The target was the gliding motility lipoprotein GldH from Prevotellaceae.

Target sequence: MTAVRRTIYILLAVMSLTMALTACDKAVVHDEFKPTPIEGWEKNDTMVYAVKRLARGGVYRQEVGLRITREFPFTGVSLLVERIVEPGHKVFADTLNCRLYDDEGNVKGRGVSLFQYNFILSDVEMQKGDSLNVRIRHLMKREILPGISDIGFRLEAR

Starting minibinder sequence: NKTDEEIKKVLDKMEKLMSGDGKYPLKYHFKLFKEEGGSPEEFLKKIKKYAEPDEGKEEAFEKLLEELLKLLKKWKEEQEEKNQ

This is the structural model for those sequences.
């Protein structure tokens, strides 16, 4: 194998890897966290995420992000996640039951002072030009839910 | 520590009186209580605020809360004696 040919193969491999990394970065079309009030997150205080028209059709993964403080008192949180897809005004609603502690009572999230979680909601087929309005609120028995820092929504092409 | 183990046993009993998702994890909050150096009374206020015993279990839960307060005060006094 000549040195020139080997060098060419190495360069092609590097270019291929670079292109793959760039394509993976572009796969995320929405990734946004919104803060909740310091006093607590009220049940009727809906977090709204507007996803701009999609450049490509295909299958997308929907994820909900959650950042909690050490003061979050419960083992989990139940969320209502509503999505309205335009055009056509297609409405989807799911209850997401987020478990935050393991069976031994330890926090499962990553972090020291803030713990971040990502929960897969579902995969959904979308069309080019579709837009999405996402609405997230909590379904806990309490009106005011303490100890949440941020609620996020992420949409990623599969 | 003997008092620590007695507290954990009471917390285990109290956790058995609660079911469902999103409950208040008593042993975890006891761990935070020890780390933060809070008062027993403030810890019990948090438990009363957030913990919800199952229907029909309220009396048993309250009795365990009374026992827990006594043990927490004993534990706190033992920690203060060690620091003298």
């Amino acid at each position: 194998m000549t040195a020139v040919r080997r060098t060419i193969y190495i360069l092609l491999a590097v270019m291929s890897l670079t292109m793959a990394l760039t394509a993976c970065d572009k796969a995320v079309v929405h990734d946004e966290f919104k803060p909740t009030p310091i006093e607590g997150w009220e049940k009727n205080d809906t977090m709204v995420y507007a996803v701009k028209r999609l450049a490509r059709g295909g299958v997308y993964r929907q994820e909900v992000g959650l950042r909690i403080t050490r003061e979050f008192p419960f083992t989990g949180v139940s969320l209502l996640v509503e999505r309205i897809v335009e055009p056509g005004h297609k409405v989807f609603a799911d209850t997401l039951n987020c478990r935050l502690y393991d069976d031994e009572g330890n926090v499962k999230g990553r972090g020291v002072s803030l713990f971040q979680y990502n929960f897969i909601l579902s995969d959904v087929e979308m069309q080019k030009g579709d837009s999405l309005n996402v609405r997230i609120r909590h379904l806990m028995k309490r009106e005011i839910l303490p100890g949440i820092s941020d609620i996020g929504f992420r949409l990623e092409a599969r | 520590n003997k008092t620590d183990e007695e507290i954990k046993k009471v917390l285990d009993k109290m956790e058995k009186l609660m079911s469902g998702d999103g409950k208040y994890p008593l042993k975890y909050h006891f761990k935070l209580f020890k780390e933060e150096g809070g008062s027993p009374e403030e810890f019990l206020k948090k438990i009363k605020k957030y913990a919800e015993p199952d229907e029909g279990k309220e009396e048993a839960f309250e009795k365990l809360l009374e026992e827990l307060l006594k043990l927490l005060k004993k534990w706190k006094e033992e920690q203060e004696e060690k620091n003298q």

All the structures and binding outcomes described here came from computation, and none was measured.

The first mutant carried P25->N, in a loop of the binder where the proline lay against the target's F74, T75 and Y101. It was expected to be a much stronger binder than the starting design and became the template, the design to edit and compare against. N25 kept those contacts and added a backbone-to-backbone hydrogen bond with the target's P73. Proline has no amide hydrogen to donate, so replacing it probably let the two backbones pair. In the binder's second helix, K27, Y28 and H29 also gained contacts, although H29 lost its hydrogen bond to the P73 backbone.

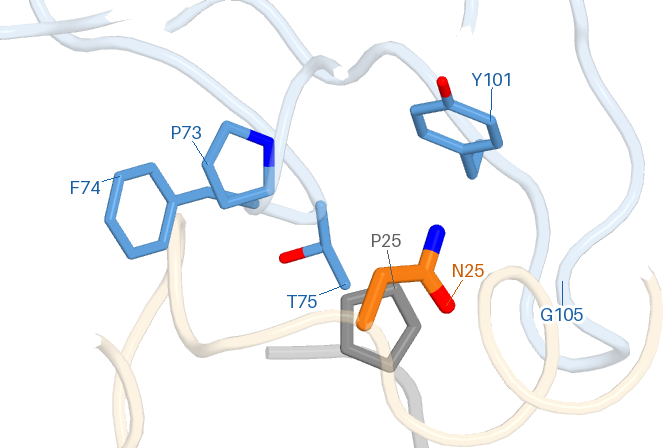
P25->N beside the target's P73, F74, T75 and Y101, with the old side chain in gray, the new one in orange and target residues in blue. In every panel, a dashed line is a polar contact in that particular model; the discussion ignores those that don't recur across predictions.

In the same loop, G22->D replaced a glycine whose backbone hydrogen-bonded to the target's T75. This mutant was superior by the score, and the edit was kept. D22 rested against the target's M140, while the binder's D21 took over the bond to T75. The loop seemed to have gained a contact without giving up its anchor.

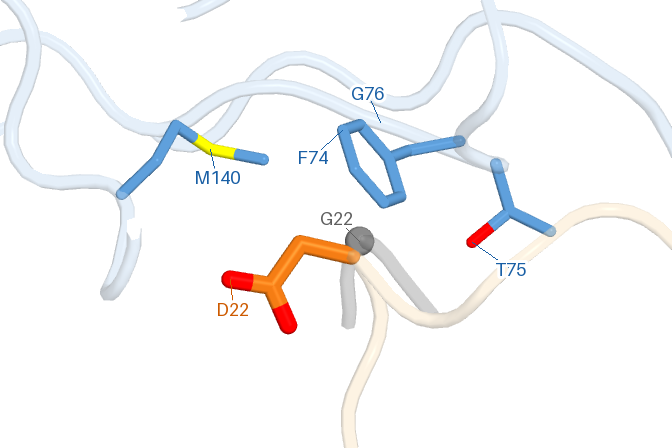
G22->D with the target's F74, T75, G76 and M140.

Next came K23->I, at a lysine that met the target's T75 through a hydrogen bond between their backbones. A much weaker binder was expected, and the template stayed. The mutant could not be placed reliably on the target, so there were no contacts to read. Isoleucine branches close to the backbone and may have disfavored the loop shape that this bond required.

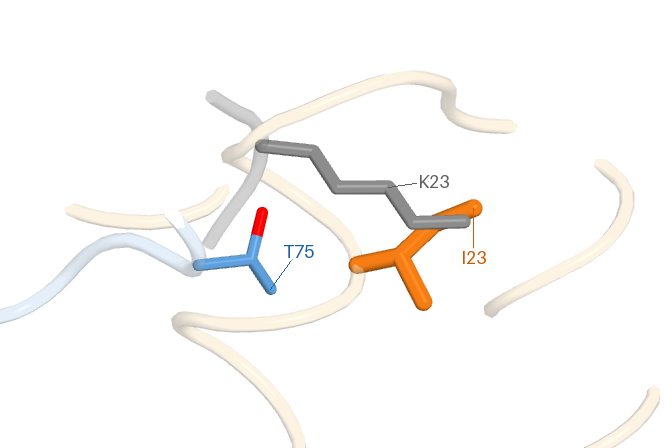
K23->I near the target's T75, overlaid on the earlier design's pose.

Y24->P changed the neighboring tyrosine, which leaned on the target's P73. By the score, the mutant was far inferior to the template. P24 only grazed the target's P73, F74 and T75. The binder also lost D22's contact with M140 and the hydrogen bonds from K27 and Y28 to the target's backbone. Proline likely both removed a useful ring and bent the loop out of position.

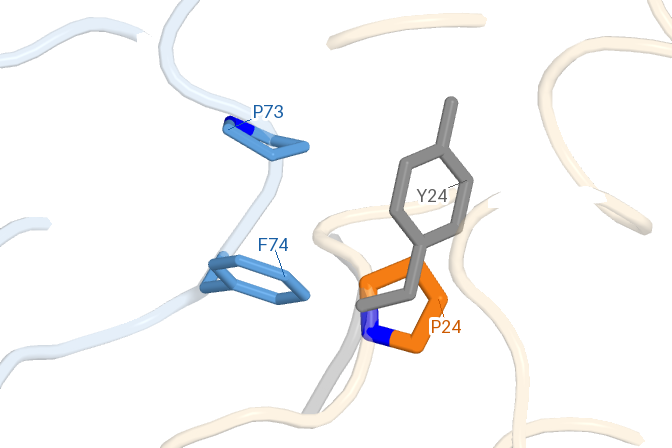
Y24->P with the target's P73 and F74.

K23->Y returned to the lysine whose backbone paired with the target's T75. This mutant was expected to be a far weaker binder and was discarded. Again, no trustworthy arrangement of the complex emerged. Tyrosine does not branch where isoleucine does, so a broader explanation was that the position tolerated a slender, flexible side chain better than a bulky one.

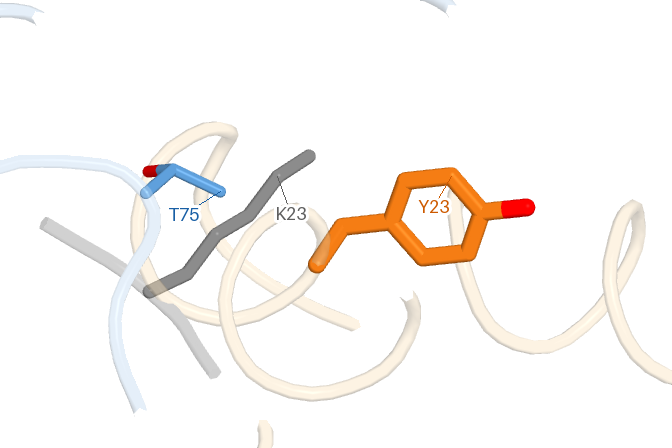
K23->Y near the target's T75, superimposed on the earlier design's pose.

The following mutant combined Y28->T, K31->N and Y50->H. In the second helix, Y28 had hydrogen-bonded to the backbone of the target's R70 and touched Y101, G105 and V107, while K31 had bonded to the E104 backbone and to N106. In the third helix, Y50 had sat against the target's P73, F74, R142 and P146. The combination proved far inferior by the score and was dropped. T28 bonded to the G105 backbone but no longer reached R70 or V107, N31 hardly met the target, and H50 lost F74 and P146. The binder's K23 also lost its pairing with T75. All three side chains had shrunk, which plausibly left gaps, but no one edit could be blamed.

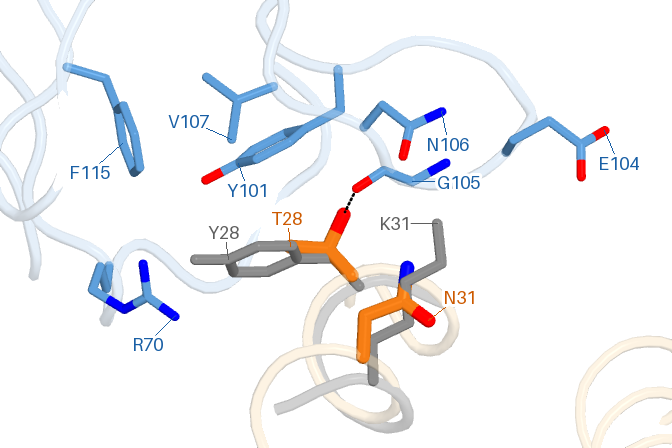
Y28->T and K31->N with target residues including R70, Y101, E104, N106 and V107.

D22->F, K23->G and Y50->F were then made together. D22 had touched the target's M140, K23 had paired with the T75 backbone, and Y50 had covered P73, F74, R142 and P146. Expected to be a stronger binder, this mutant became the template with all three edits. F22 spread over the target's strand residues G76, V77, N97, C98 and R99, while G23 and F50 preserved their predecessors' contacts. The binder's D21 lost its bond to T75. Burying a ring against the strands was an attractive explanation, although this mutant alone could not separate the edits.

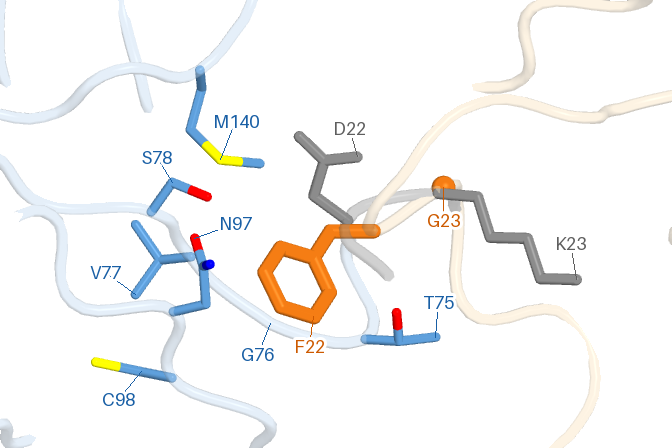
D22->F and K23->G with target residues including T75, G76, V77, N97 and C98.

F22->D reversed just one of those edits, removing the ring from the target's G76, V77, N97, C98 and R99. The result was inferior by the score, so F22 stayed. The aspartate touched G76 and M140 and hydrogen-bonded to the target's S78, but left the rest of the patch uncovered. This isolated a benefit from phenylalanine, whose broad nonpolar face was apparently worth more here than a polar bond.

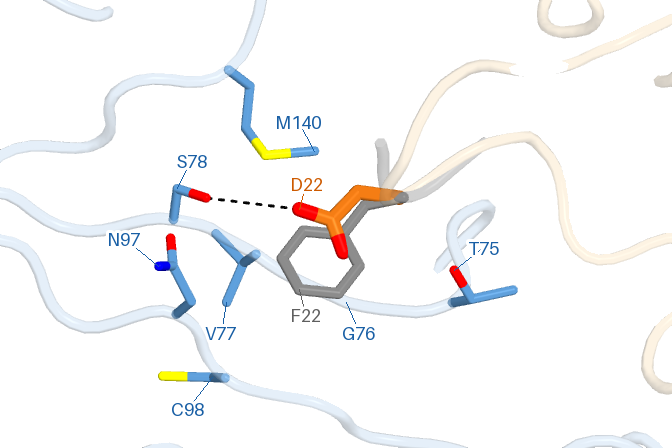
F22->D with target residues including G76, V77, S78, N97 and M140.

Another mutant brought together F22->N, L32->E and F50->V. F22 had covered the target's strand patch, L32 had lain along its R70, and F50 had met P73, F74, R142 and P146. It was expected to be a much weaker binder and was set aside. No dependable docking was found. Glutamate might have paired with R70, but any such benefit was evidently outweighed, perhaps because two aromatic contacts were removed at once.

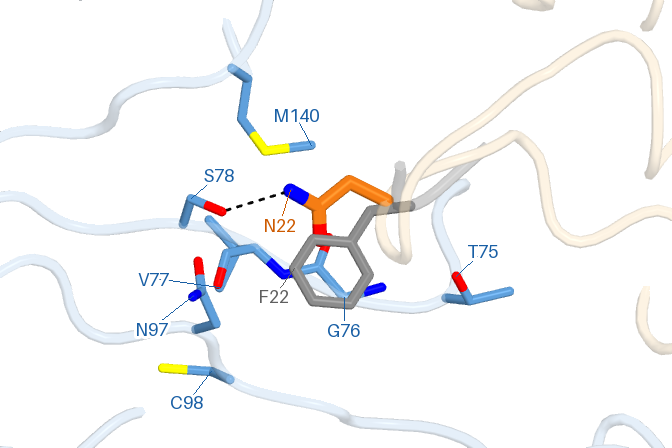
F22->N with target residues including G76, V77, N97 and C98.

Y28->W exchanged the tyrosine that bonded to the backbone of the target's R70 and touched Y101, G105 and V107. The mutant came out superior by the score and took over as the template. W28 retained the hydrogen bond and nestled among R70, Y101, V107 and F115, although the binder's N25 lost touch with Y101. The larger indole probably filled this site more completely, while its ring NH could serve as a donor in place of the tyrosine hydroxyl.

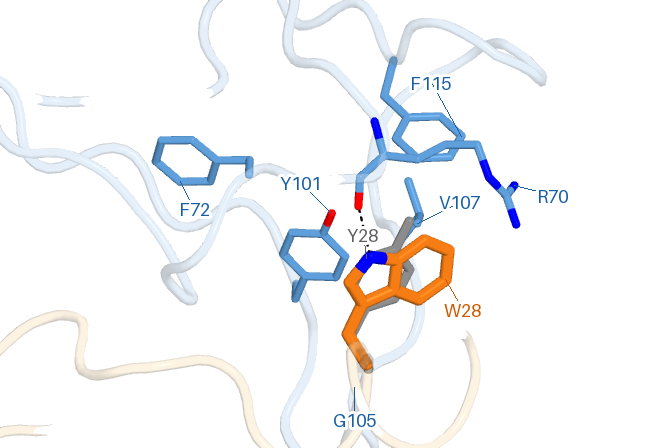
Y28->W with target residues including R70, Y101, V107 and F115.

F22->G, Y24->F and F50->Y followed as a set. F22 had lain across the target's strands, Y24 against P73, and F50 against P73, F74, R142 and P146. The expectation was a weaker binder, and none of the edits was adopted. F24 and Y50 kept the old contacts, whereas G22 offered only a backbone hydrogen bond to T75. The binder's E52 gained a salt bridge with the target's K141, and W28 lost contact with V107. Removing the ring at 22 was the likeliest cost, in line with F22->D.

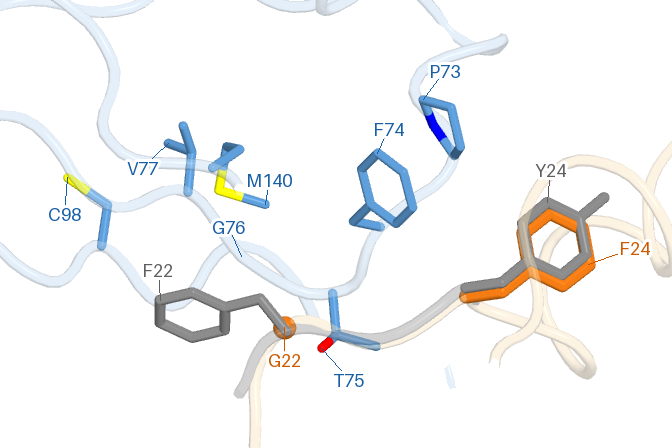
F22->G and Y24->F with target residues including P73, T75, G76, V77 and C98.

The single edit F50->M replaced the ring that touched the target's P73, F74, R142 and P146. By the score this mutant was far inferior, leaving the template unchanged. M50 held only P73 and a hydrogen bond from its own backbone to R142. Contacts shifted in the binder's loop too, with Y24 leaving P73 and N25 leaving F74. Being hydrophobic did not seem sufficient, as the target's prolines and phenylalanine probably suited a flat ring better than a flexible chain.

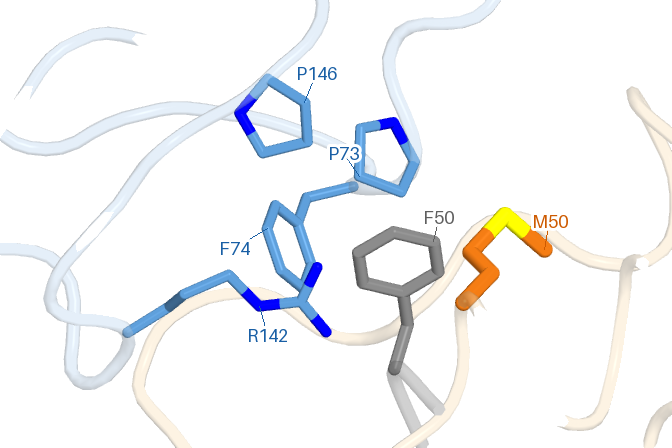
F50->M with the target's P73, F74, R142 and P146.

With W28->I, the edit fell on the tryptophan that bonded to the target's R70 backbone and lay among R70, Y101, V107 and F115. A far weaker binder was expected, so W28 was retained. I28 reached only Y101, and the binder's K31 lost its hydrogen bond to the target's N106. Isoleucine was presumably too short to span the site, and its side chain had no donor to offer.

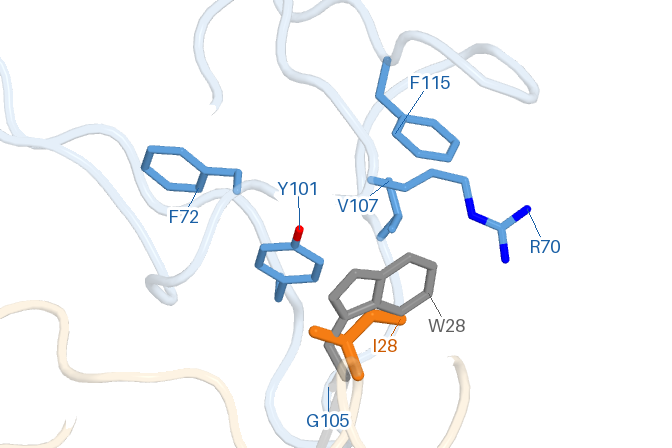
W28->I with target residues including R70, Y101, V107 and F115.

K27->F, L32->Q and F50->L made up the next mutant. K27 had hydrogen-bonded to the backbone of the target's D103 and touched E104, L32 had rested on R70, and F50 had occupied the patch around P73 and F74. This set was heavily inferior by the score and was not kept. Its position on the target was too uncertain to interpret. Losing the ring at 50 fitted the methionine result, but removing a positive charge beside two acidic target residues, or changing L32, could also have mattered.

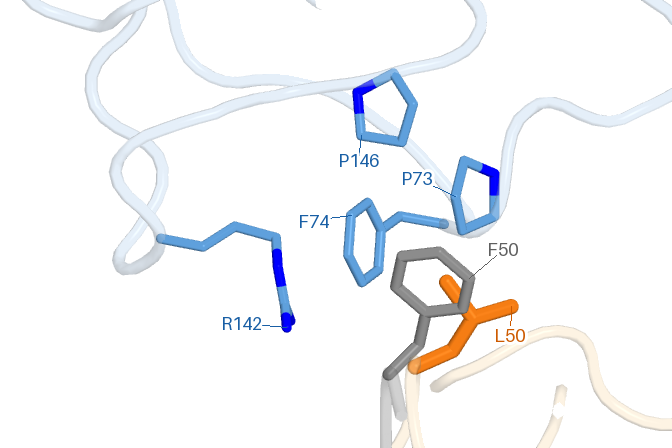
F50->L with the target's P73, F74, R142 and P146, laid over the earlier design's pose.

Y24->I revisited the tyrosine resting on the target's P73. The mutant was expected to be a weaker binder, and the tyrosine stayed. I24 merely brushed P73, F74 and T75, though the binder's N25 regained contact with Y101. Aromatic rings stack well against proline, and the loss of that stacking could explain why both substitutes fell short. The heavier penalty for Y24->P may have reflected its added backbone constraint.

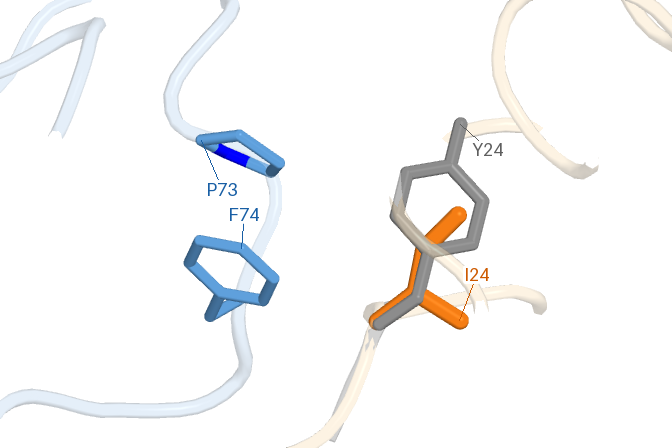
Y24->I with the target's P73 and F74.

F22->G, W28->Y and H29->F were applied together. F22 had covered the target's strands and W28 had filled the site between R70 and F115, while H29 had touched E71 and P73 and hydrogen-bonded to the F72 backbone. The mutant finished far inferior by the score and was rejected. G22 bonded only to T75, Y28 neither reached F115 nor bonded to R70, and F29 kept its neighbors but lost the hydrogen bond. The binder's D21 gained contacts as Y24 and N25 lost some. Two edits removed residues already favored individually, so the role of H29 remained unresolved.

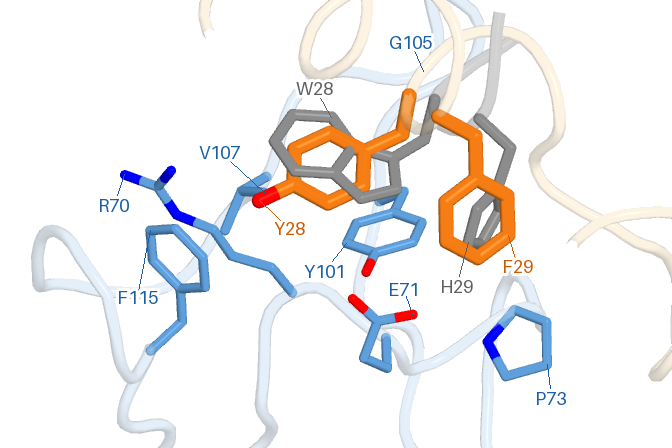
W28->Y and H29->F with target residues including R70, E71, P73, Y101 and F115.

F50->Y added a hydroxyl to the ring lying against the target's P73, F74, R142 and P146. The mutant was about level by the score, and the template was left as it stood. Y50 made the same contacts, and the binder's N25 again touched Y101. The ring appeared to be what mattered, which suggested that Y50->F had contributed little to the earlier gain.

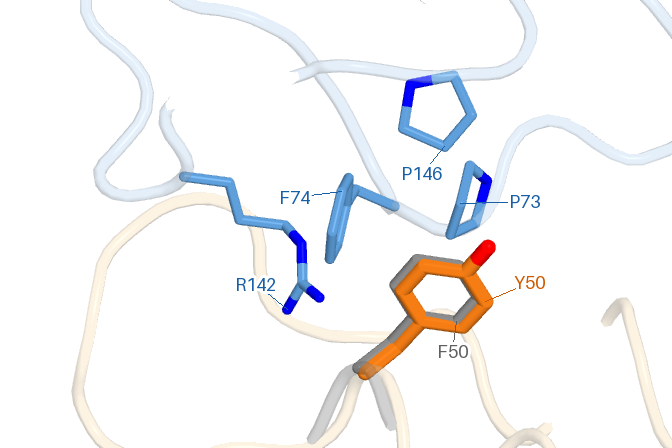
F50->Y with the target's P73, F74, R142 and P146.

The best design overall was the template established by Y28->W. Relative to the start it carried G22->F, K23->G, P25->N, Y28->W and Y50->F. It was expected to be a much stronger binder, and its interface was predicted with confidence.

Final sequence: NKTDEEIKKVLDKMEKLMSGDFGYNLKWHFKLFKEEGGSPEEFLKKIKKFAEPDEGKEEAFEKLLEELLKLLKKWKEEQEEKNQ

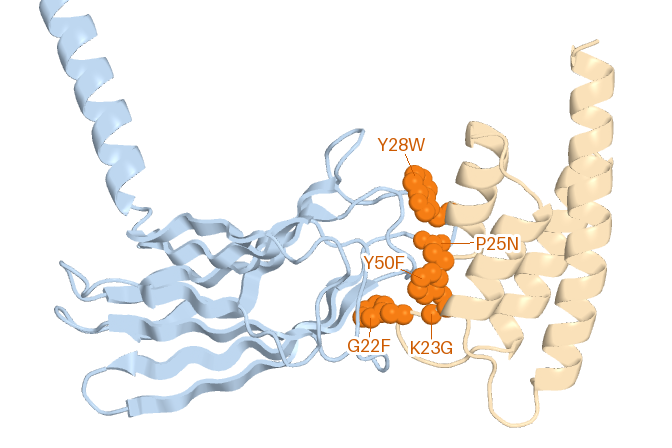
The final complex, with the target in pale blue, the binder in pale orange and side chains that differ from the start as orange spheres.

Taken together, the predictions favored a binder that paired its backbone with the target's loop at P73 and T75 and surrounded that pairing with aromatic rings. Asparagine at binder position 25 was much preferred to proline, and position 23 accommodated glycine or lysine. Phenylalanine at 22 suited the target's strands, and tyrosine at 24 suited P73. Tryptophan at 28 best filled the site lined by the target's R70, Y101, V107 and F115, while either phenylalanine or tyrosine at 50 served the patch formed by P73, F74, R142 and P146. The binder's K27, H29 and K31 supplied hydrogen bonds and L32 lay against R70, though none of these was tested alone. The predictions argued against proline at 24 or 25, bulky side chains at 23, and trading the rings at 22, 24, 28 or 50 for smaller or nonaromatic residues.